Target, a pentatricopeptide repeat-containing protein from rosids: MKSGLKVFDEIPKWNVVAWTSLIAGYVNNDCASEAIRVFKDMESLNVEPNEITLVNVHVACARSRDLGTGKLVHSRVHQLGYDPFVSNCNPNLVLATAIFNVYVKCSNLNTARDLFDKMPKRNLVAWN

Starting design, a 68-residue minibinder: MSKSKKKETKEERREAKEAIAELIDINTEVIKEIVERIRKDGPSEEDIQLLMAVIHIQMSLIEAFLDL

In silico complex, binder last:
């Protein structure tokens, strides 16, 4: 719990891989709330998340059924240029599916339907 | 409140289930591709992290499908 404050004093030592590994570790140990907290710490320290970071955070948001955080992180995906539902981005199907799953787990099925209709095109033909 | 009745209609649930099933199939193919890359080229940290994340997503999609 308090170790987060000590990590702040040592932030220059942690790169995106280390932060992502910690977040993933919390997800793997069913500690979704802690994963989300670590992500917020990572961002407050100006460490830019990568796509794997953002996937894991969405997994945590879905497990927590935390729609509010899920929407904020989705907005972050867009701001960082990773939004898989925008036609000019390099489509990351894993990230798209992670985002979709948040809205489903949070019972926001209208948004989930809209996102599914916008899924990256490379698999849409197979699903007709 | 969890007692809100603003939950989905029966049709919305059916449509969501169909979308989830399609994504489960797609994620299955993604898992196969990552595993094959690992088998061929050896594991990288990024491949392992991606595989673990996709497995979590798959488990969550299956759970959501069953809950609907």
């Amino acid at each position: 719990m308090k170790s987060g404050l000590k990590v702040f004093d040592e932030i220059p030592k942690w790169n995106v891989v280390a932060w992502t590994s910690l977040i993933a570790g919390y997800v793997n140990n069913d500690c979704a709330s802690e994963a989300i907290r670590v992500f917020k710490d990572m961002e407050s320290l100006n460490v830019e998340p990568n796509e794997i970071t953002l996937v894991n955070v969405h997994v945590a948001c879905a497990r927590s059924r935390d729609l509010g955080t899920g929407k904020l992180v989705h907005s972050r995906v867009h701001q960082l240029g990773y939004d898989p539902f925008v036609s000019n981005c390099n489509p990351n199907l894993v990230l798209a599916t992670a985002i979709f799953n948040v809205y489903v787990k949070c019972s926001n099925l209208n948004t989930a339907r809209d996102l599914f209709d916008k899924m990256p095109k490379r698999n849409l033909v197979a699903w007709n | 409140m969890s007692k809100s009745k603003k939950k989905e209609t029966k049709e919305e649930r059916r449509e969501a289930k169909e979308a989830i099933a399609e994504l489960i199939d797609i994620n299955t193919e993604v898992i196969k591709e990552i595993v094959e890359r690992i088998r061929k080229d050896g594991p990288s940290e990024e491949d392992i992290q991606l595989l673990m994340a996709v497995i979590h997503i798959q488990m969550s999609l299956i759970e959501a499908f069953l809950d609907l």

The site is largely helical. Binder helix 1 lies against target F100, L109, F116 and M119, while helix 2 covers target V59, V94 and A98 and hydrogen-bonds to S21, N28 and N101. All structures and changes in binding described here are computed, not measured. Each trial is compared with the baseline, the best design so far.

## Trial 1: I57W

Binder I57, in helix 2, rests against target V59, T97 and A98. With I57W applied, predicted binding is greatly reduced. The variant cannot be placed reliably on the target, probably because tryptophan is too bulky for this space. I57 stays.

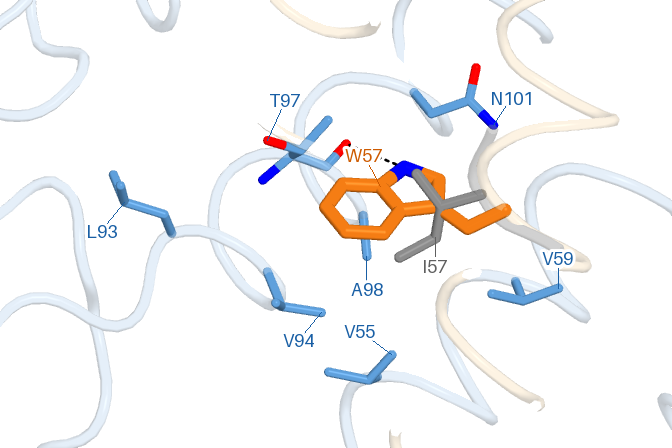
I57W, with the old side chain gray, the new one orange, and target residues including V59, T97 and A98 blue. Each close-up shows one of several predicted models, with close polar atoms joined by dashes; the text counts only contacts that most of the models share.

## Trial 2: E8W/L23Y

Binder loop residue E8 touches target L109, and L23 in helix 1 sits among target T97, F100, F116 and M119. For predicted binding, E8W/L23Y is highly detrimental. W8 still meets L109, but Y23 loses both phenylalanines. A larger, hydroxyl-bearing ring may fit this hydrophobic patch poorly, though neither substitution is tested alone. Both are dropped.

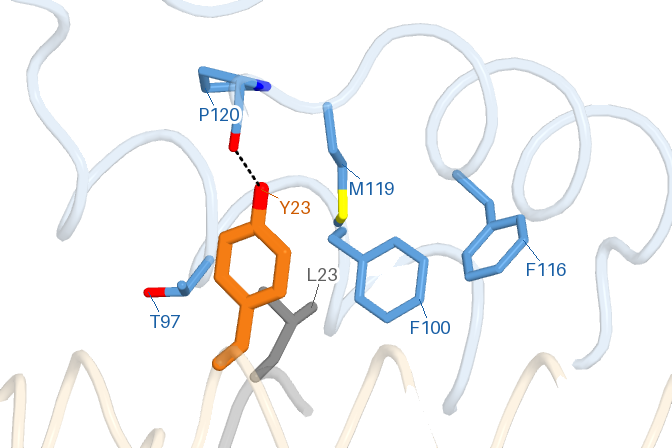
L23Y amid target T97, F100, F116 and M119.

## Trial 3: D67Q

Binder D67, at the end of helix 2, forms a salt bridge with target R65. The D67Q variant is predicted to bind about as well as the baseline. Q67 only grazes R65, suggesting that the bridge contributes little. D67 remains.

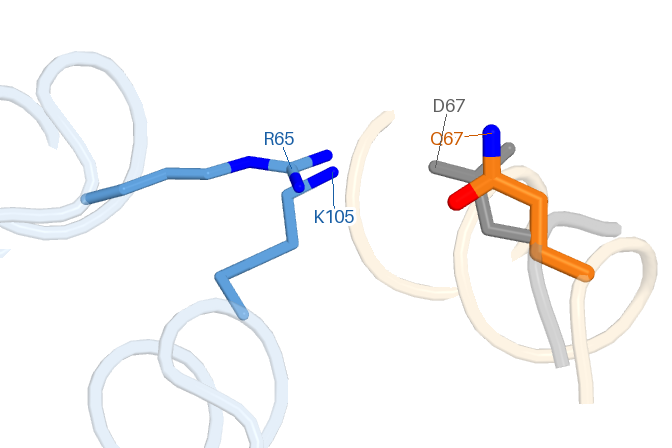
D67Q near target R65 and K105.

## Trial 4: I20T

Binder I20, in helix 1, leans on target F100 and V104. When modelled, I20T helps binding. T20 hardly reaches either residue, but binder A64 now meets V104 and binder L68 meets target L109, while binder I57 loses target T97. The smaller side chain may let the binder's C-terminal end settle closer. I20T joins the baseline.

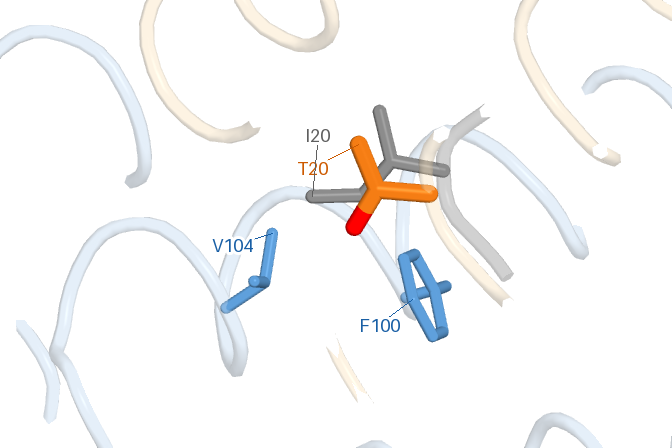
I20T beside target F100 and V104.

## Trial 5: E22A/A64S

Binder E22 in helix 1 contacts target F116, and A64 in helix 2 contacts target V104. Modelled in complex, E22A/A64S appears to be a weaker binder. A22 keeps F116, whereas S64 trades V104 for a hydrogen bond to target N101, and binder L68 loses target L109. The new bond may not repay the lost nonpolar packing, although E22A could also contribute. Neither is kept.

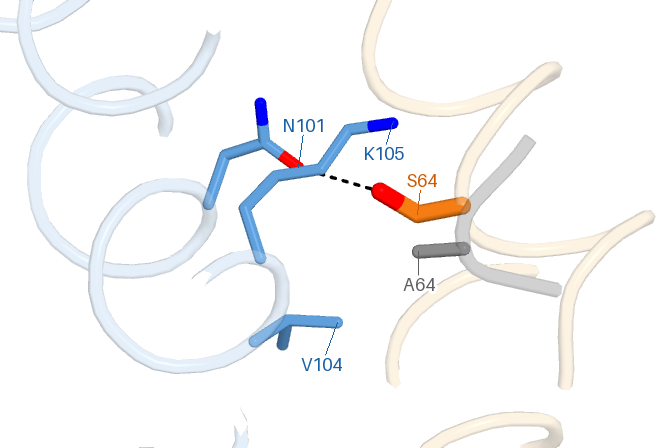
A64S with target N101, V104 and K105.

## Trial 6: E15K/L61K

Binder E15 in helix 1 forms a salt bridge with target R113, and L61 in helix 2 lies against target F100 and N101. With E15K/L61K applied, binding is expected to fall sharply. No dependable bound arrangement emerges. K15 could repel R113, and K61 would put a charge against a hydrophobic surface, so either might be responsible. Both are discarded.

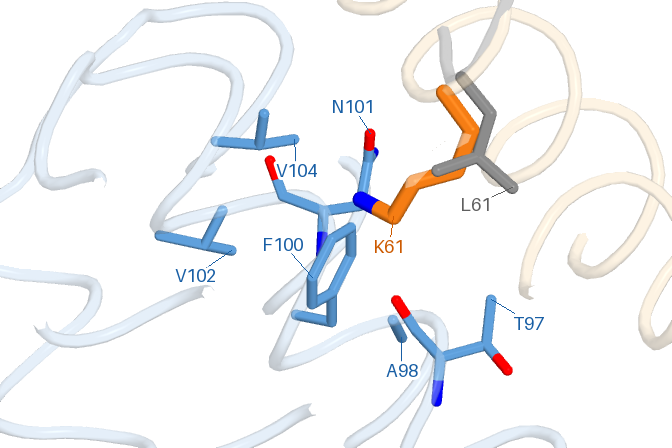
L61K, laid onto the earlier design's pose, near target F100, N101 and V104.

## Trial 7: T20D/E46K

Binder T20 skims target F100 and V104, while E46 in helix 2 rests on target I52. As far as predicted binding goes, T20D/E46K is very harmful. Both new residues make only marginal contact, and binder A64, D67 and L68 lose their target partners. Aspartate may be unwelcome beside nonpolar residues, but its effect cannot be separated from that of E46K. The baseline stands.

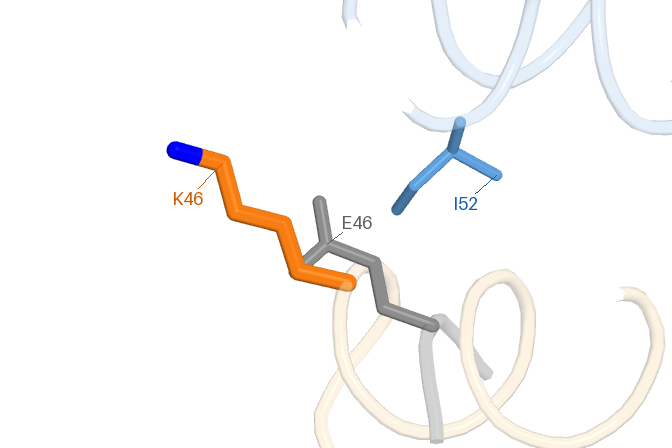
E46K next to target I52.

## Trial 8: S4Y/V30N

Binder S4, in a loop, has no lasting target contact, and V30 in helix 1 only brushes target L93 and V94. The S4Y/V30N variant is predicted to bind better. Y4 remains unengaged, but N30 nestles against both residues and hydrogen-bonds to the L93 backbone and to target T97 and R122. Binder I26 and E33 also gain contact with R122, and binder N27 with T97.

An amide can both donate and accept hydrogen bonds, so N30 is the likelier cause, though it is not tested alone. Both substitutions enter the baseline.

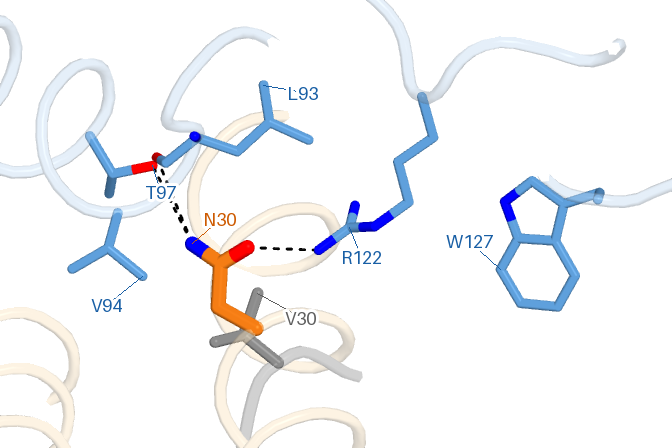
V30N among target L93, V94, T97 and R122.

## Trial 9: E45R/L68Q

Binder E45 in helix 2 hydrogen-bonds to target S21, and the terminal L68 covers target L109. In the computed comparison, E45R/L68Q hurts binding severely. The complex is too uncertain to assign contacts, but losing either the hydrogen bond or the leucine packing could matter. The pair is rejected.

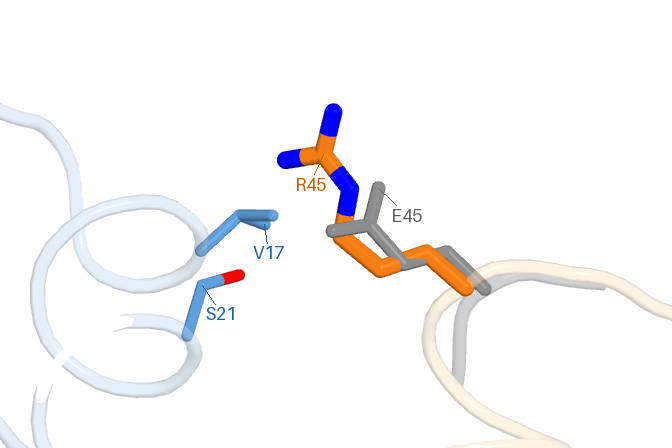
E45R near target V17 and S21.

## Trial 10: E45R

Binder E45, the partner of target S21, now changes alone. Modelled with the target, E45R seems no different as a binder. R45 gives up the hydrogen bond and lies against target V17. This points to L68Q, alone or in combination, as the problem in trial 9, plausibly because target L109 prefers a nonpolar neighbour. E45 is retained.

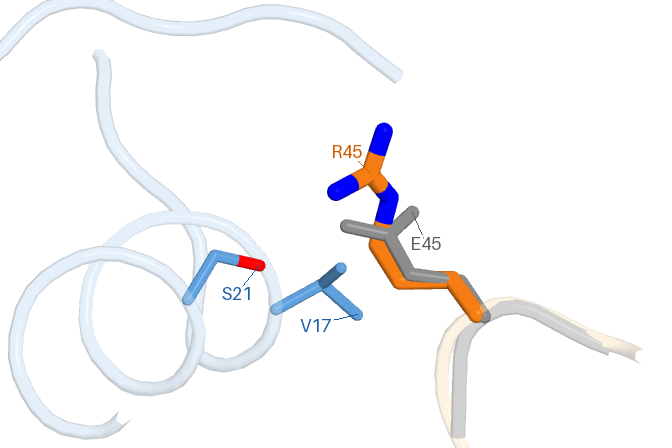
E45R alongside target V17 and S21.

## Trial 11: E12K/L23M

In binder helix 1, E12 lightly touches target L109 and N110, and L23 contacts target T97, F100, F116 and M119. With E12K/L23M applied, predicted binding is maintained. K12 hydrogen-bonds to N110, and M23 keeps all of leucine's partners. Flexible, nonpolar methionine presumably adapts more readily than tyrosine. The baseline is unchanged.

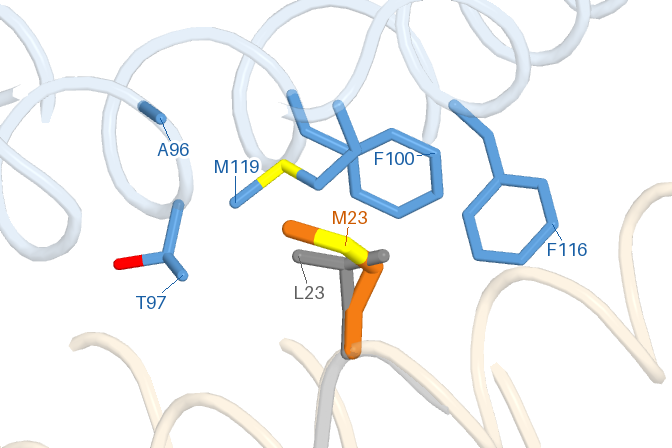
L23M amid target T97, F100, F116 and M119.

## Trial 12: E12K

Binder E12 sits at the fringe of target L109 and N110. For predicted binding, E12K alone is neutral. The hydrogen bond to N110 appears again, perhaps merely replacing one to water. E12 stays.

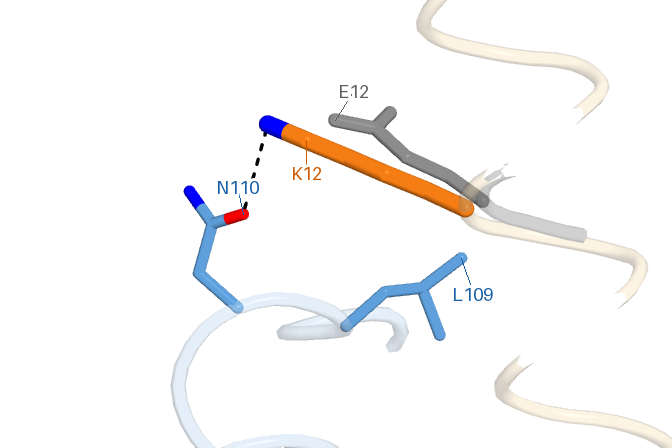
E12K beside target L109 and N110.

## Trial 13: L23M/S60G

Binder L23 occupies the patch around target F100 and F116, while S60 in helix 2 hydrogen-bonds to target N101. The L23M/S60G variant is expected to bind much like the baseline. M23 preserves the packing. G60 loses the hydrogen bond, but the backbone of binder L61 gains one to N101, possibly compensating. Neither substitution is adopted.

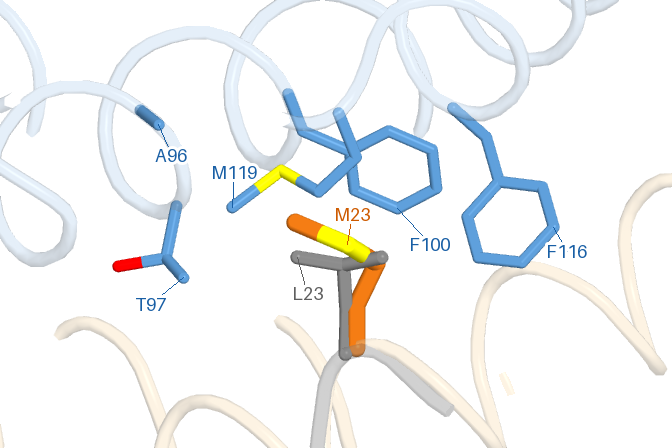
L23M with target A96, T97, F100, F116 and M119.

## Trial 14: S60G

Here only binder S60 changes, losing the hydroxyl that bonds to target N101. When modelled, S60G neither helps nor hurts binding. The binder's L61 backbone again engages N101, and binder N27 and H56 gain hydrogen bonds to target T97 and R63, respectively. The hydroxyl seems dispensable, but the baseline keeps it.

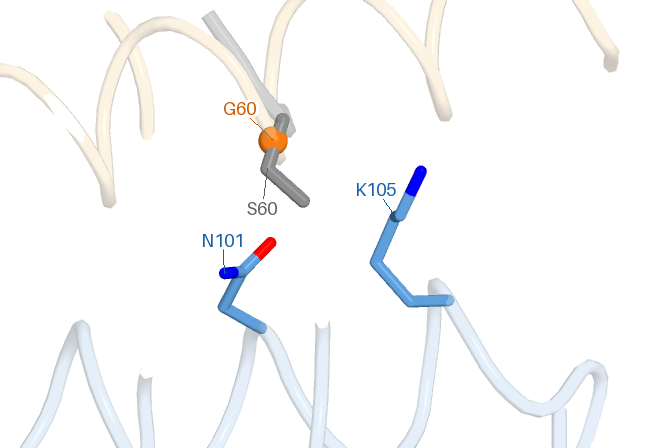
S60G near target N101 and K105.

## Trial 15: E15V/M52Q

Binder E15 by now scarcely reaches target R113, and M52 in helix 2 rests on target N28. Modelled in complex, E15V/M52Q seems about as strong a binder as the baseline. V15 lies against R113, and Q52 adds a hydrogen bond to N28. These added contacts do not explain the flat result, and neither substitution is carried forward.

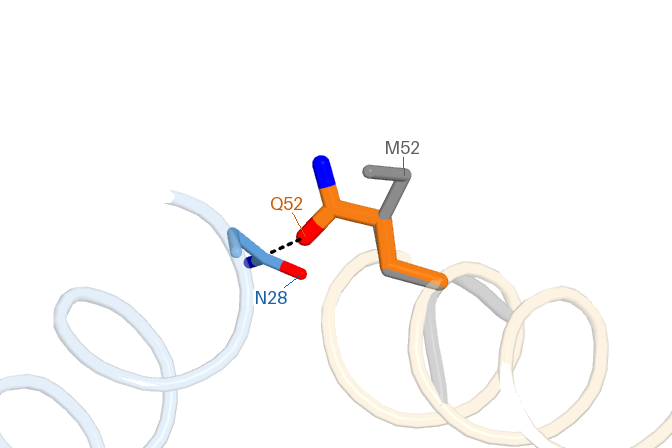
M52Q next to target N28.

## Trial 16: E29Q/D67E

Binder E29 in helix 1 grazes target R122, and binder D67 has no stable partner in this baseline. With E29Q/D67E applied, binding is predicted to hold steady. Q29 settles against R122, and the longer E67 restores the salt bridge to target R65. As in trial 3, that bridge appears to matter little. The baseline stands.

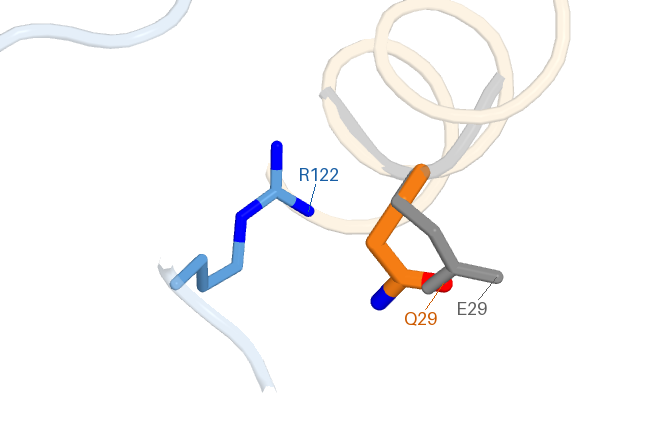
E29Q beside target R122.

## Trial 17: L23M/Q49T

Binder L23 sits against target T97, F100, F116 and M119, and Q49 in helix 2 hydrogen-bonds to target S21. As far as computed binding goes, L23M/Q49T is neutral. M23 again keeps its neighbours, while T49 exchanges S21 for packing against target I52, perhaps an even trade. Neither is kept.

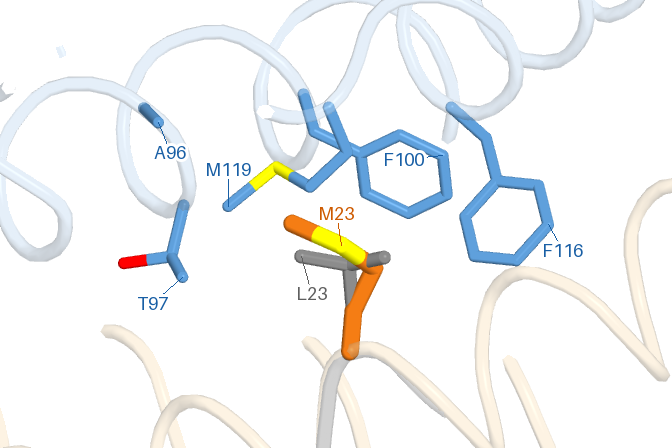
L23M surrounded by target T97, F100, F116 and M119.

## The resulting design

The best design carries S4Y/I20T/V30N. It has a confidently modelled interface and is predicted to bind far better than the starting design.

Final sequence: MSKYKKKETKEERREAKEATAELIDINTENIKEIVERIRKDGPSEEDIQLLMAVIHIQMSLIEAFLDL

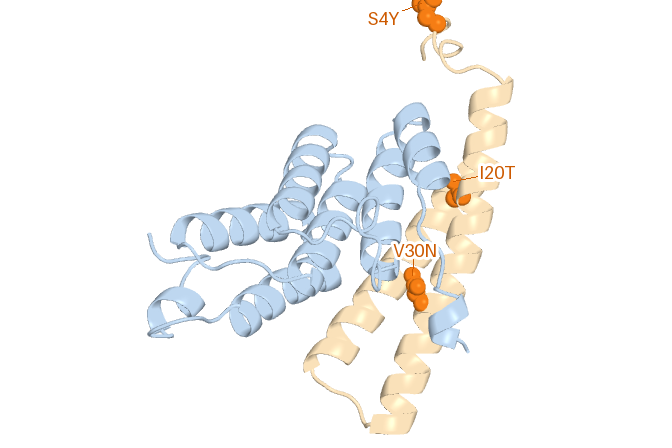
The whole final complex, with the target pale blue, the binder pale orange, and the S4Y/I20T/V30N side chains as orange spheres.

## What this target wants

The predictions favor a nonpolar core: leucine or methionine at binder position 23 against target F100 and F116, isoleucine at 57 against target V59 and A98, and leucine at 61 against F100. At binder position 20, small, uncharged threonine is preferred to isoleucine, apparently letting binder A64 and L68 reach target V104 and L109. Asparagine at binder position 30 probably supplies a polar anchor to target L93, T97 and R122. Polar contacts from binder positions 12, 45, 49, 60 and 67 can change with little predicted effect.

The predictions argue against tryptophan at binder position 57. With less certainty, since the substitutions come in pairs, they also disfavor tyrosine at 23, charge at 20 or 61, and polar side chains at 64 or 68.